# Mutating an antibody Fv against a HicB-like antitoxin

The target is the HicB-like antitoxin of toxin-antitoxin system domain-containing protein from Enterocloster bolteae.

Target sequence: MTFTYPAVFTPHKNDKGYHVTFPDLQCCEADGPDLEDAVEHAREAAYNWLYLEIEEKTFEFPPQTHMEDIRLEEGEFLKHIMVTVKLLPDND

Starting Fv, numbered sequentially along each chain: VH: QVQLKESGPGLVAPSQSLSITCTVSGFSLRSYQVHWVRQPPGKGLEWLGVIWPGGYTKYNSALMSRVSISKDNSKSQVFLKMKSLQTDDTAMYYCARIGHGRRGGAGTLYYWGQGTSVTVSS VL: QAVVTQESALTTSPGETVTLTCRSSTGAVTSRRSANWVQEKPDHLFTGLIGGTLNRIPGVPARFSGSLIGDKAALTITGAQTEDEAIYFCALRYVSTFVFGGGTKLTVL

Modelled complex:
Amino acid sequence: MTFTYPAVFTPHKNDKGYHVTFPDLQCCEADGPDLEDAVEHAREAAYNWLYLEIEEKTFEFPPQTHMEDIRLEEGEFLKHIMVTVKLLPDND
Amino acid sequence: QVQLKESGPGLVAPSQSLSITCTVSGFSLRSYQVHWVRQPPGKGLEWLGVIWPGGYTKYNSALMSRVSISKDNSKSQVFLKMKSLQTDDTAMYYCARIGHGRRGGAGTLYYWGQGTSVTVSS
Amino acid sequence: QAVVTQESALTTSPGETVTLTCRSSTGAVTSRRSANWVQEKPDHLFTGLIGGTLNRIPGVPARFSGSLIGDKAALTITGAQTEDEAIYFCALRYVSTFVFGGGTKLTVL
Repeated sequence: MTFTYPAVFTPHKNDKGYHVTFPDLQCCEADGPDLEDAVEHAREAAYNWLYLEIEEKTFEFPPQTHMEDIRLEEGEFLKHIMVTVKLLPDND
Repeated sequence: QVQLKESGPGLVAPSQSLSITCTVSGFSLRSYQVHWVRQPPGKGLEWLGVIWPGGYTKYNSALMSRVSISKDNSKSQVFLKMKSLQTDDTAMYYCARIGHGRRGGAGTLYYWGQGTSVTVSS
Repeated sequence: QAVVTQESALTTSPGETVTLTCRSSTGAVTSRRSANWVQEKPDHLFTGLIGGTLNRIPGVPARFSGSLIGDKAALTITGAQTEDEAIYFCALRYVSTFVFGGGTKLTVL
């Protein structure tokens, strides 16, 4: 199953990197030394966050917040992050 | 039942390296961040760094040249290494797990190990 | 580097309400710069109390609550008990890092 969530990218003070947070995924955060790494780390973080819902057997997957409803601080921007997670038991 | 337990050398000479192992149970290192924190005698807490489920790390900027964190997911172990120890590195060293859940506790260091004492002395 | 400021010590009595505060030198407590409260009891016994500024951790007594007062975070103990005598650390979480305050020693007499 594919999930899509908005992610807030916050630039680092002293380099070209970003910190990434997910308004809909509590405590889902990532960091990268540049935009490409920050995006990839954000996808990994979101995947692990959603997979933990399966591993803990809660199966509670938040609806995404519309981008226009997300308040940004100076220098921040949004990207949609898409992840694919299996929700049913595998036979492997 | 979530548990964390630190194991370290106790006594280390100045200029030497420190290695501490955090052994965890009751949760998967593939699912949770683990943080390292220290407390010098009679002082407050100092955050050292974090390792993500995917193995990505981030460190306290004041210490980042001397600190590294790694893990072995299959052995349920997280490792703290510090080099070039000085006497002011004497402290209790803790590993802690981040909280998870939409209904509370997320984002805090909820579960702590009992700590291991490290003394840096000649 | 950010400095997190807490009261160094507070004294209260059993049954009283006491509020501890936490302030950052580098910005207001917000959803992105959240406050977390950790309790230290004798022999280095640490446990988390409050995460995300407002959220009491499961199993923590209901007398503990987190709040926002202006640009500061607060930990309130409503009806303090003698076992609440401890050191309370505020940690500001920003970009998956923590900066700890100096801790507040709470005495319950």

Every structure and every effect on binding described here is a computational prediction, not a measurement.

## The heavy chain near target Cys27

The first mutant changes heavy-chain serine 28 to threonine and glycine 107 to lysine, and is predicted to disfavor binding strongly. Ser28, in CDR-H1, has no lasting target contact, while Gly107, in CDR-H3, only grazes target Cys27. The mutant cannot be placed reliably on the target, and the pairing leaves the cause open. The starting design remains the incumbent, the best so far.

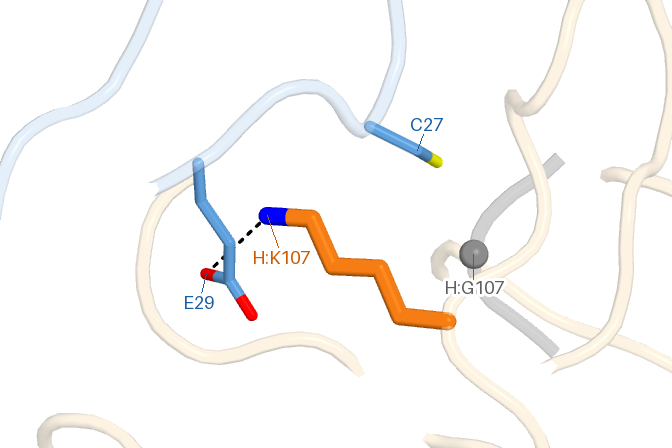
Heavy-chain glycine 107 to lysine near target Cys27 and Glu29, with the old side chain gray, the new one orange and target residues blue. Here and below, any dashes link polar atoms that lie close in one sampled model; the description keeps to bonds found in a majority of the models.

Heavy-chain glycine 107 to valine, alone, is a large predicted loss. Again no dependable binding arrangement emerges. Glycine has no side chain and permits unusual backbone angles, so both valine and lysine may crowd this spot or distort the loop.

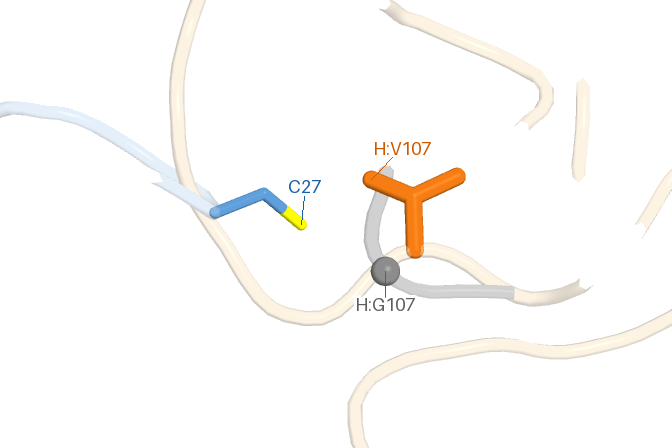
Heavy-chain glycine 107 to valine, overlaid on the earlier design's pose, with target Cys27.

## The CDR3 loops and target His19 and Glu29

If heavy-chain glycine 99 and light-chain valine 95 both become leucine, binding is expected to be better. Position 99 has no stable target contact before or after, and position 95, in CDR-L3, stays against target His19. Heavy-chain Trp52 now also meets His19, although heavy-chain Arg102 loses its salt bridge to target Glu60 and some contacts with target Asp31 disappear. A snugger fit around His19 is plausible, but neither mutation can claim the credit. Both enter the incumbent.

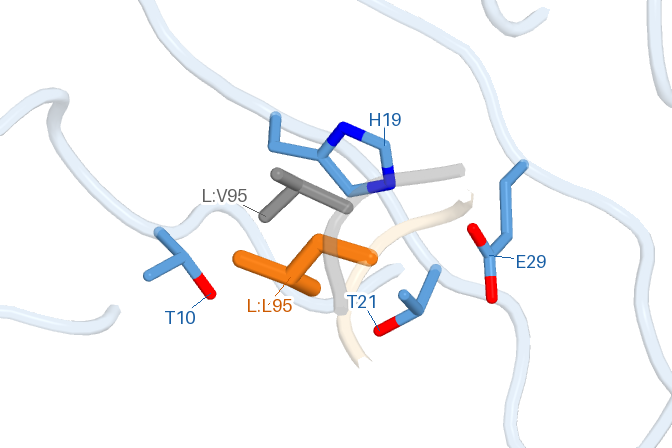
Light-chain valine 95 to leucine, with target Thr10, His19, Thr21 and Glu29.

Under light-chain arginine 93 to tyrosine, predicted binding is improved. The arginine rests against target Cys27 and forms a salt bridge with target Glu29; the tyrosine hydrogen-bonds to Glu29 and lies against it. A rigid ring with a hydroxyl may suit this glutamate better than a flexible charged chain does. Tyr93 is carried forward.

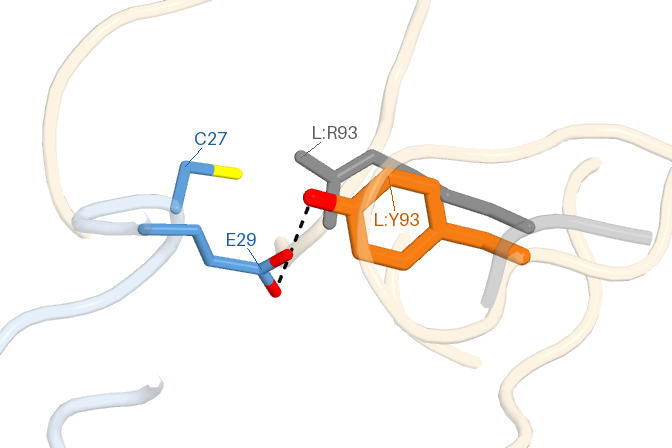
Light-chain arginine 93 to tyrosine, with target Cys27 and Glu29.

## The target's acidic loop and helical face

Heavy-chain glycine 107 to valine together with light-chain arginine 32 to aspartate is predicted to disfavor binding heavily. In the incumbent, Arg32 of CDR-L1 forms salt bridges with target Glu73 and Glu76, which an aspartate would be expected to repel. The modelled complex becomes uncertain, but Val107 has already had that effect alone, so the aspartate's share is unknown.

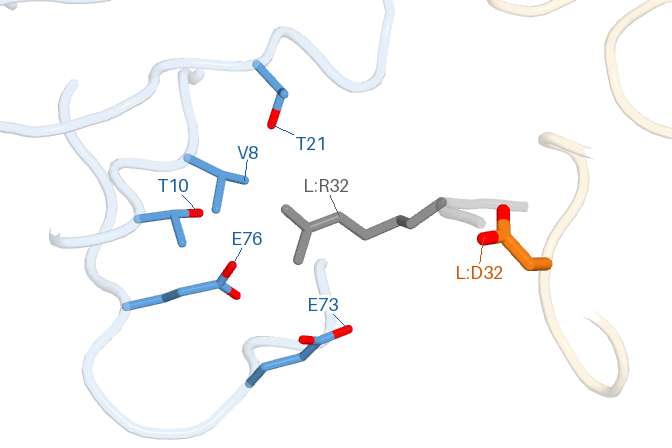
Light-chain arginine 32 to aspartate, overlaid on the earlier design's pose, with target residues including Glu73 and Glu76.

For heavy-chain glycine 54 to valine, the computed verdict is a loss. This CDR-H2 glycine makes no regular target contact, whereas valine reaches target His41 and Glu44, and nearby heavy-chain Tyr56 gains contacts too. However, hydrogen bonds vanish from heavy-chain Tyr32 to target Glu56, Trp52 to the target Glu29 backbone, and Lys58 to target His19. The added bulk seems to shift the heavy chain off more useful interactions.

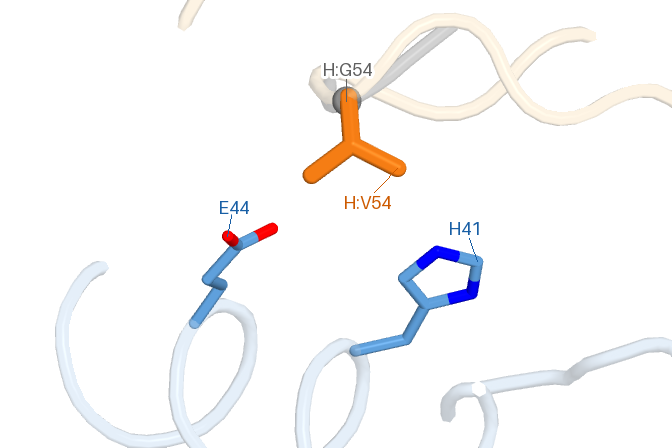
Heavy-chain glycine 54 to valine, with target His41 and Glu44.

If heavy-chain proline 53 becomes isoleucine, predicted binding is poorer. Proline just brushes target Asn48, while isoleucine presses against Asn48 and Glu44. Heavy-chain Tyr32 and His100 lose their hydrogen bonds to target Glu56 and the Trp49 backbone, respectively. Greasy contact with polar helix residues is apparently a poor exchange, and proline may also help shape CDR-H2.

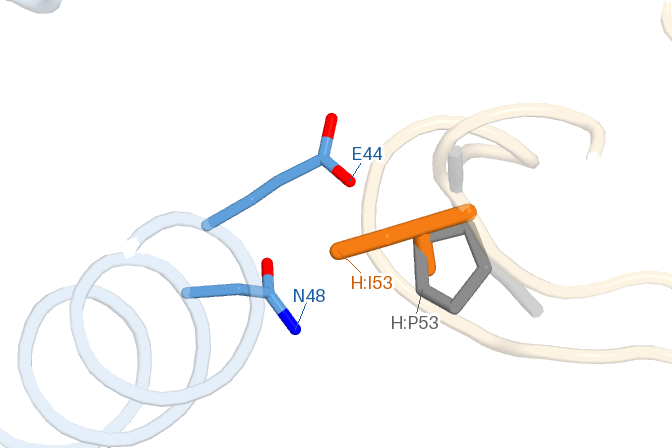
Heavy-chain proline 53 to isoleucine, with target Glu44 and Asn48.

With heavy-chain serine 31 to threonine and light-chain arginine 32 to tyrosine, modelled binding is severely impaired. Ser31 sits against target Leu52 and hydrogen-bonds through its backbone to target Asn48, while Arg32 pairs with the acidic loop. The mutant has no trustworthy placement. Removing a charge is the more drastic change, though this pair cannot establish it as the cause.

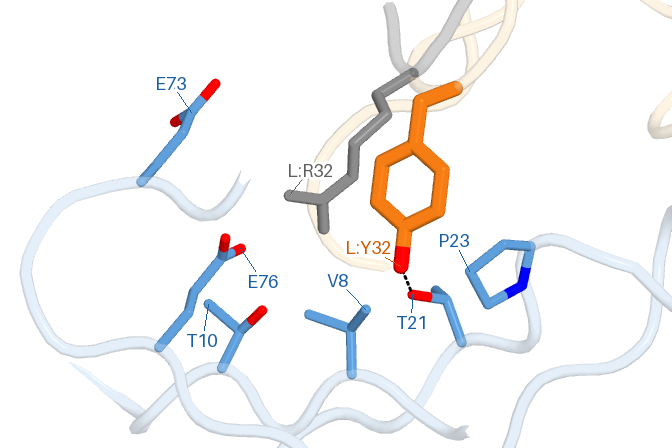
Light-chain arginine 32 to tyrosine, with target residues including Thr21, Pro23, Glu73 and Glu76.

Heavy-chain leucine 99 to alanine, combined with light-chain arginine 32 to tyrosine, is predicted to disfavor binding sharply. Leu99 has no persistent target contact, and the mutant's position on the target is unresolved. Suspicion falls on the tyrosine, which this mutant shares with the previous one and which cannot form arginine's salt bridges.

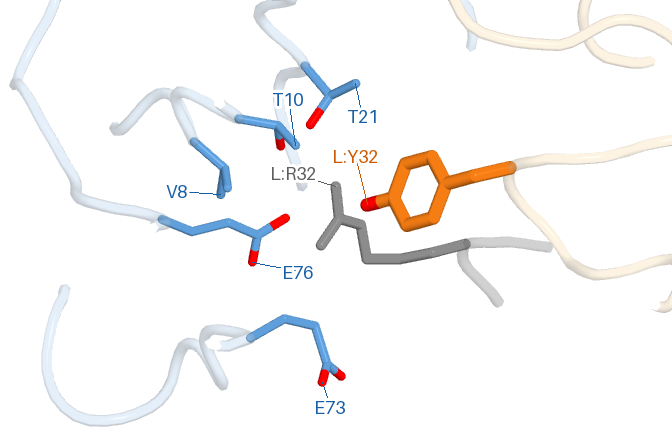
Light-chain arginine 32 to tyrosine, with target Val8, Thr10, Thr21, Glu73 and Glu76.

## The strands carrying target His19, Glu29 and Asp31

Next come heavy-chain arginine 30 to lysine and light-chain serine 96 to asparagine. The verdict is a large predicted loss. Arg30 only skims target Asn48, but Ser96 hydrogen-bonds to target Glu29 through both backbone and side chain. No convincing complex is obtained. Asparagine may be too long for serine's bonding geometry, though the lysine could contribute.

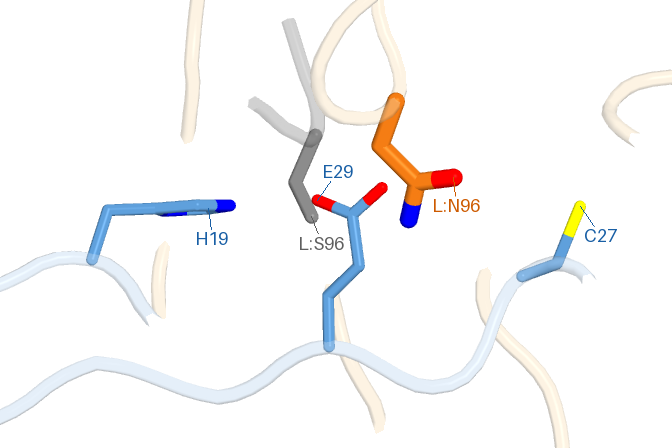
Light-chain serine 96 to asparagine, with target His19, Cys27 and Glu29.

If heavy-chain tyrosine 56 becomes isoleucine and light-chain leucine 95 becomes asparagine, binding is expected to be much poorer. Tyr56 lies against target Ala30 and His41, whereas isoleucine meets Asp31 instead. Asn95 still touches target His19. Salt bridges from heavy-chain Lys58 to target Asp31 and from light-chain Arg32 to target Glu73 are lost, and light-chain Tyr93 no longer rests on target Glu29. Either mutation might unseat the interface.

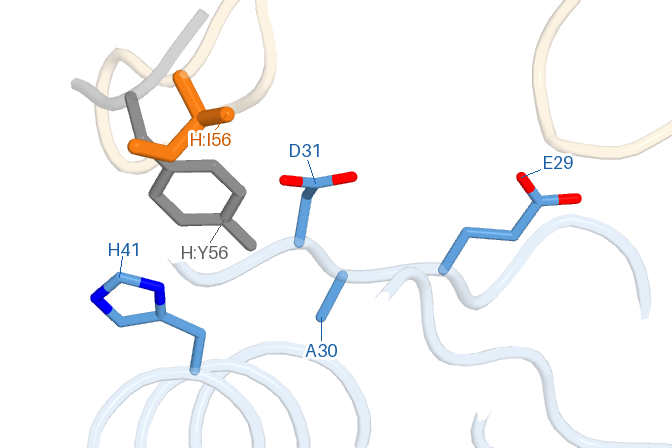
Heavy-chain tyrosine 56 to isoleucine, with target Glu29, Ala30, Asp31 and His41.

Under light-chain leucine 95 to phenylalanine, predicted binding is greatly impaired. The ring keeps the contact with target His19 and adds Thr10, and light-chain Arg32 gains a hydrogen bond to the target Arg71 backbone. Heavy-chain Lys58, however, loses its hydrogen bond to His19. The ring may be too bulky here, but the contacts hardly explain so large a drop.

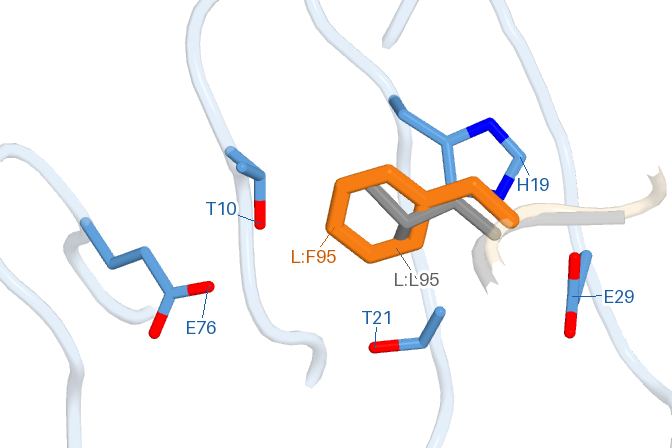
Light-chain leucine 95 to phenylalanine, with target residues including Thr10 and His19.

Heavy-chain lysine 58 to tyrosine with heavy-chain glycine 105 to phenylalanine is predicted to disfavor binding strongly. Lys58 hydrogen-bonds to target His19 and forms a salt bridge with Asp31; tyrosine instead lies against and hydrogen-bonds to target His12 and Asp31. Position 105 only grazes target Cys27 either way. Heavy-chain Ser31, Tyr32 and Trp52 all lose hydrogen bonds, suggesting a wider shift that either ring could cause.

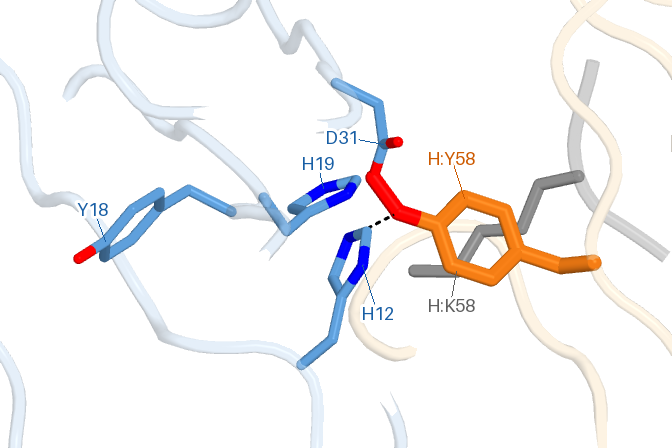
Heavy-chain lysine 58 to tyrosine, with target His12, Tyr18, His19 and Asp31.

## Around CDR-H3 and the light-chain loops

For heavy-chain glycine 101 to asparagine, the computed verdict is a large loss. Gly101 lightly touches target Gln26 and Trp49, and the mutant finds no reliable position. The glycine follows heavy-chain His100, which engages target Trp49, Leu52 and Glu53, so a side chain here may disturb that anchor.

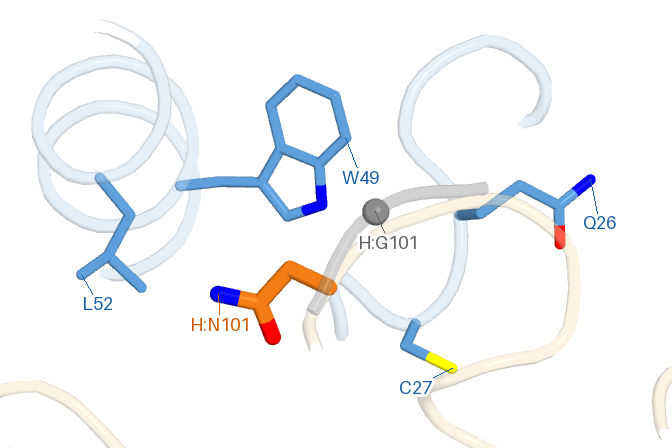
Heavy-chain glycine 101 to asparagine, overlaid on the earlier design's pose, with target Gln26, Cys27, Trp49 and Leu52.

If heavy-chain arginine 30 becomes threonine and light-chain serine 96 becomes arginine, predicted binding is far poorer. The modelled arrangement is again too uncertain to read. Arginine might seem a natural partner for target Glu29, but it may not fit where serine bonds at close range. Since the lightly engaged Arg30 also changes, the cause remains unsettled.

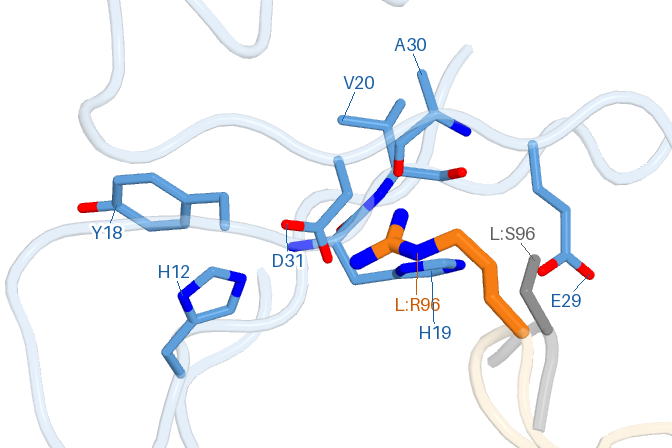
Light-chain serine 96 to arginine, overlaid on the earlier design's pose, with target residues including His19, Glu29 and Asp31.

With heavy-chain glutamine 33 to asparagine and heavy-chain alanine 106 to glycine, modelled binding is greatly improved. Gln33, in CDR-H1, brushes target Cys27, while the shorter asparagine has no lasting target contact. Position 106 grazes target Gln26 and Cys27 before and after. These contacts do not explain the gain, though trimming either side chain might let the loops settle better. Both mutations join the incumbent.

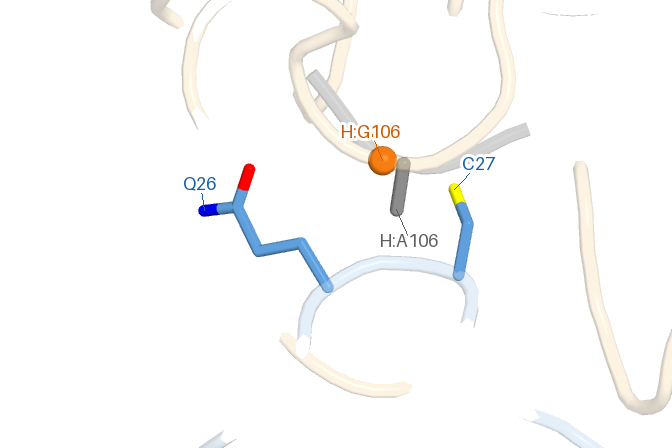
Heavy-chain alanine 106 to glycine, with target Gln26 and Cys27.

Light-chain arginine 32 to tyrosine, now on its own, is predicted to disfavor binding severely. The incumbent's arginine bridges target Glu73 and Glu76, and the mutant has no dependable placement. Tyrosine alone therefore suffices for the loss in this background. Together with the aspartate mutant, this suggests that the acidic loop needs a positive partner.

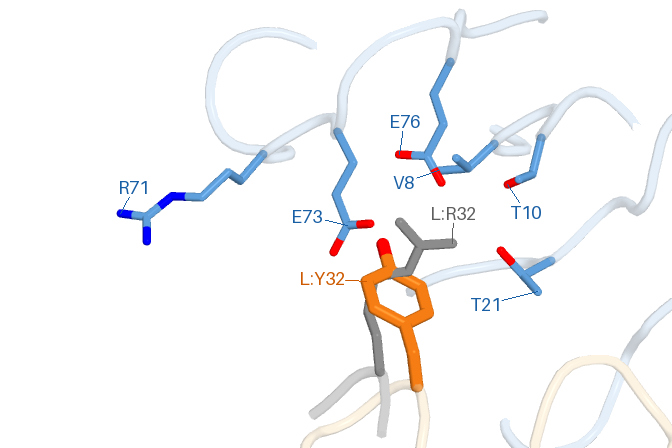
Light-chain arginine 32 to tyrosine, with target residues including Arg71, Glu73 and Glu76.

Light-chain serine 96 to valine comes out as a large predicted loss. Serine now hydrogen-bonds to both target His19 and Glu29. Valine touches both and keeps the backbone bond to Glu29, but cannot make the side-chain bonds. Taken with the asparagine and arginine mutants, this suggests a site that needs both small size and a hydroxyl.

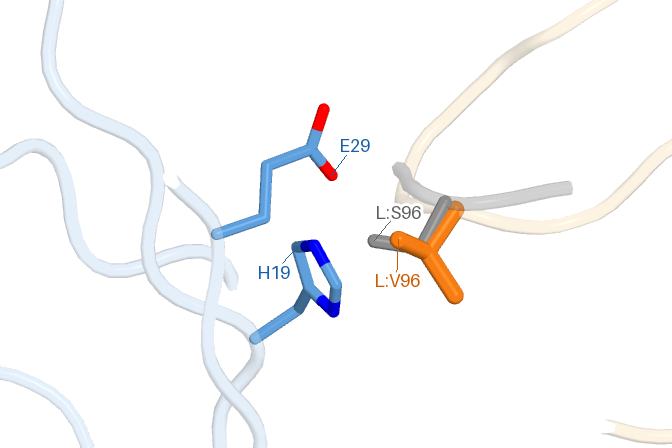
Light-chain serine 96 to valine, with target His19 and Glu29.

## What this target wants from a binder

The best design carries heavy-chain Asn33, Leu99 and Gly106 with light-chain Tyr93 and Leu95. It is predicted to bind far better than the start, with a confidently modelled interface.

Its sequence: VH: QVQLKESGPGLVAPSQSLSITCTVSGFSLRSYNVHWVRQPPGKGLEWLGVIWPGGYTKYNSALMSRVSISKDNSKSQVFLKMKSLQTDDTAMYYCARILHGRRGGGGTLYYWGQGTSVTVSS VL: QAVVTQESALTTSPGETVTLTCRSSTGAVTSRRSANWVQEKPDHLFTGLIGGTLNRIPGVPARFSGSLIGDKAALTITGAQTEDEAIYFCALYYLSTFVFGGGTKLTVL

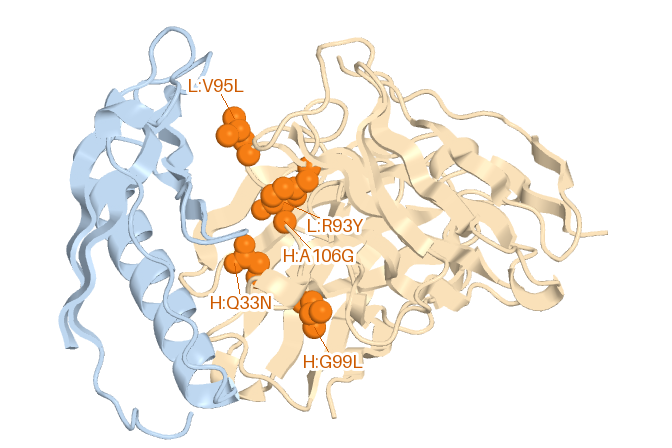
The whole final complex, with the target pale blue, the binder pale orange and side chains that differ from the start as orange spheres.

On the target's strands, the predictions favor closely fitted partners: light-chain Ser96 bonding to His19 and Glu29, Tyr93 against Glu29, and a medium aliphatic side chain, Leu95, against Thr10 and His19. Heavy-chain Trp52 and Tyr56 supply aromatic surface there, and Lys58 a positive charge for target Asp31.

At target Glu73 and Glu76, they favor positive charge, above all light-chain Arg32, with Arg33 also reaching Glu73. On the helix, heavy-chain Ser31, Tyr32 and His100 gather around target Leu52, with Tyr32 hydrogen-bonding to Glu56 and His100 to Glu53 and the Trp49 backbone, although no mutant tests these individually.

Around target Gln26 and Cys27, the predictions favor little bulk, with glycine at heavy-chain 101 and 107 and, less certainly, 106. They argue against branched hydrophobic residues at heavy-chain 53 and 54, phenylalanine at light-chain 95, removing the charge at light-chain 32 or the hydroxyl at 96, and adding contact at the expense of existing hydrogen bonds.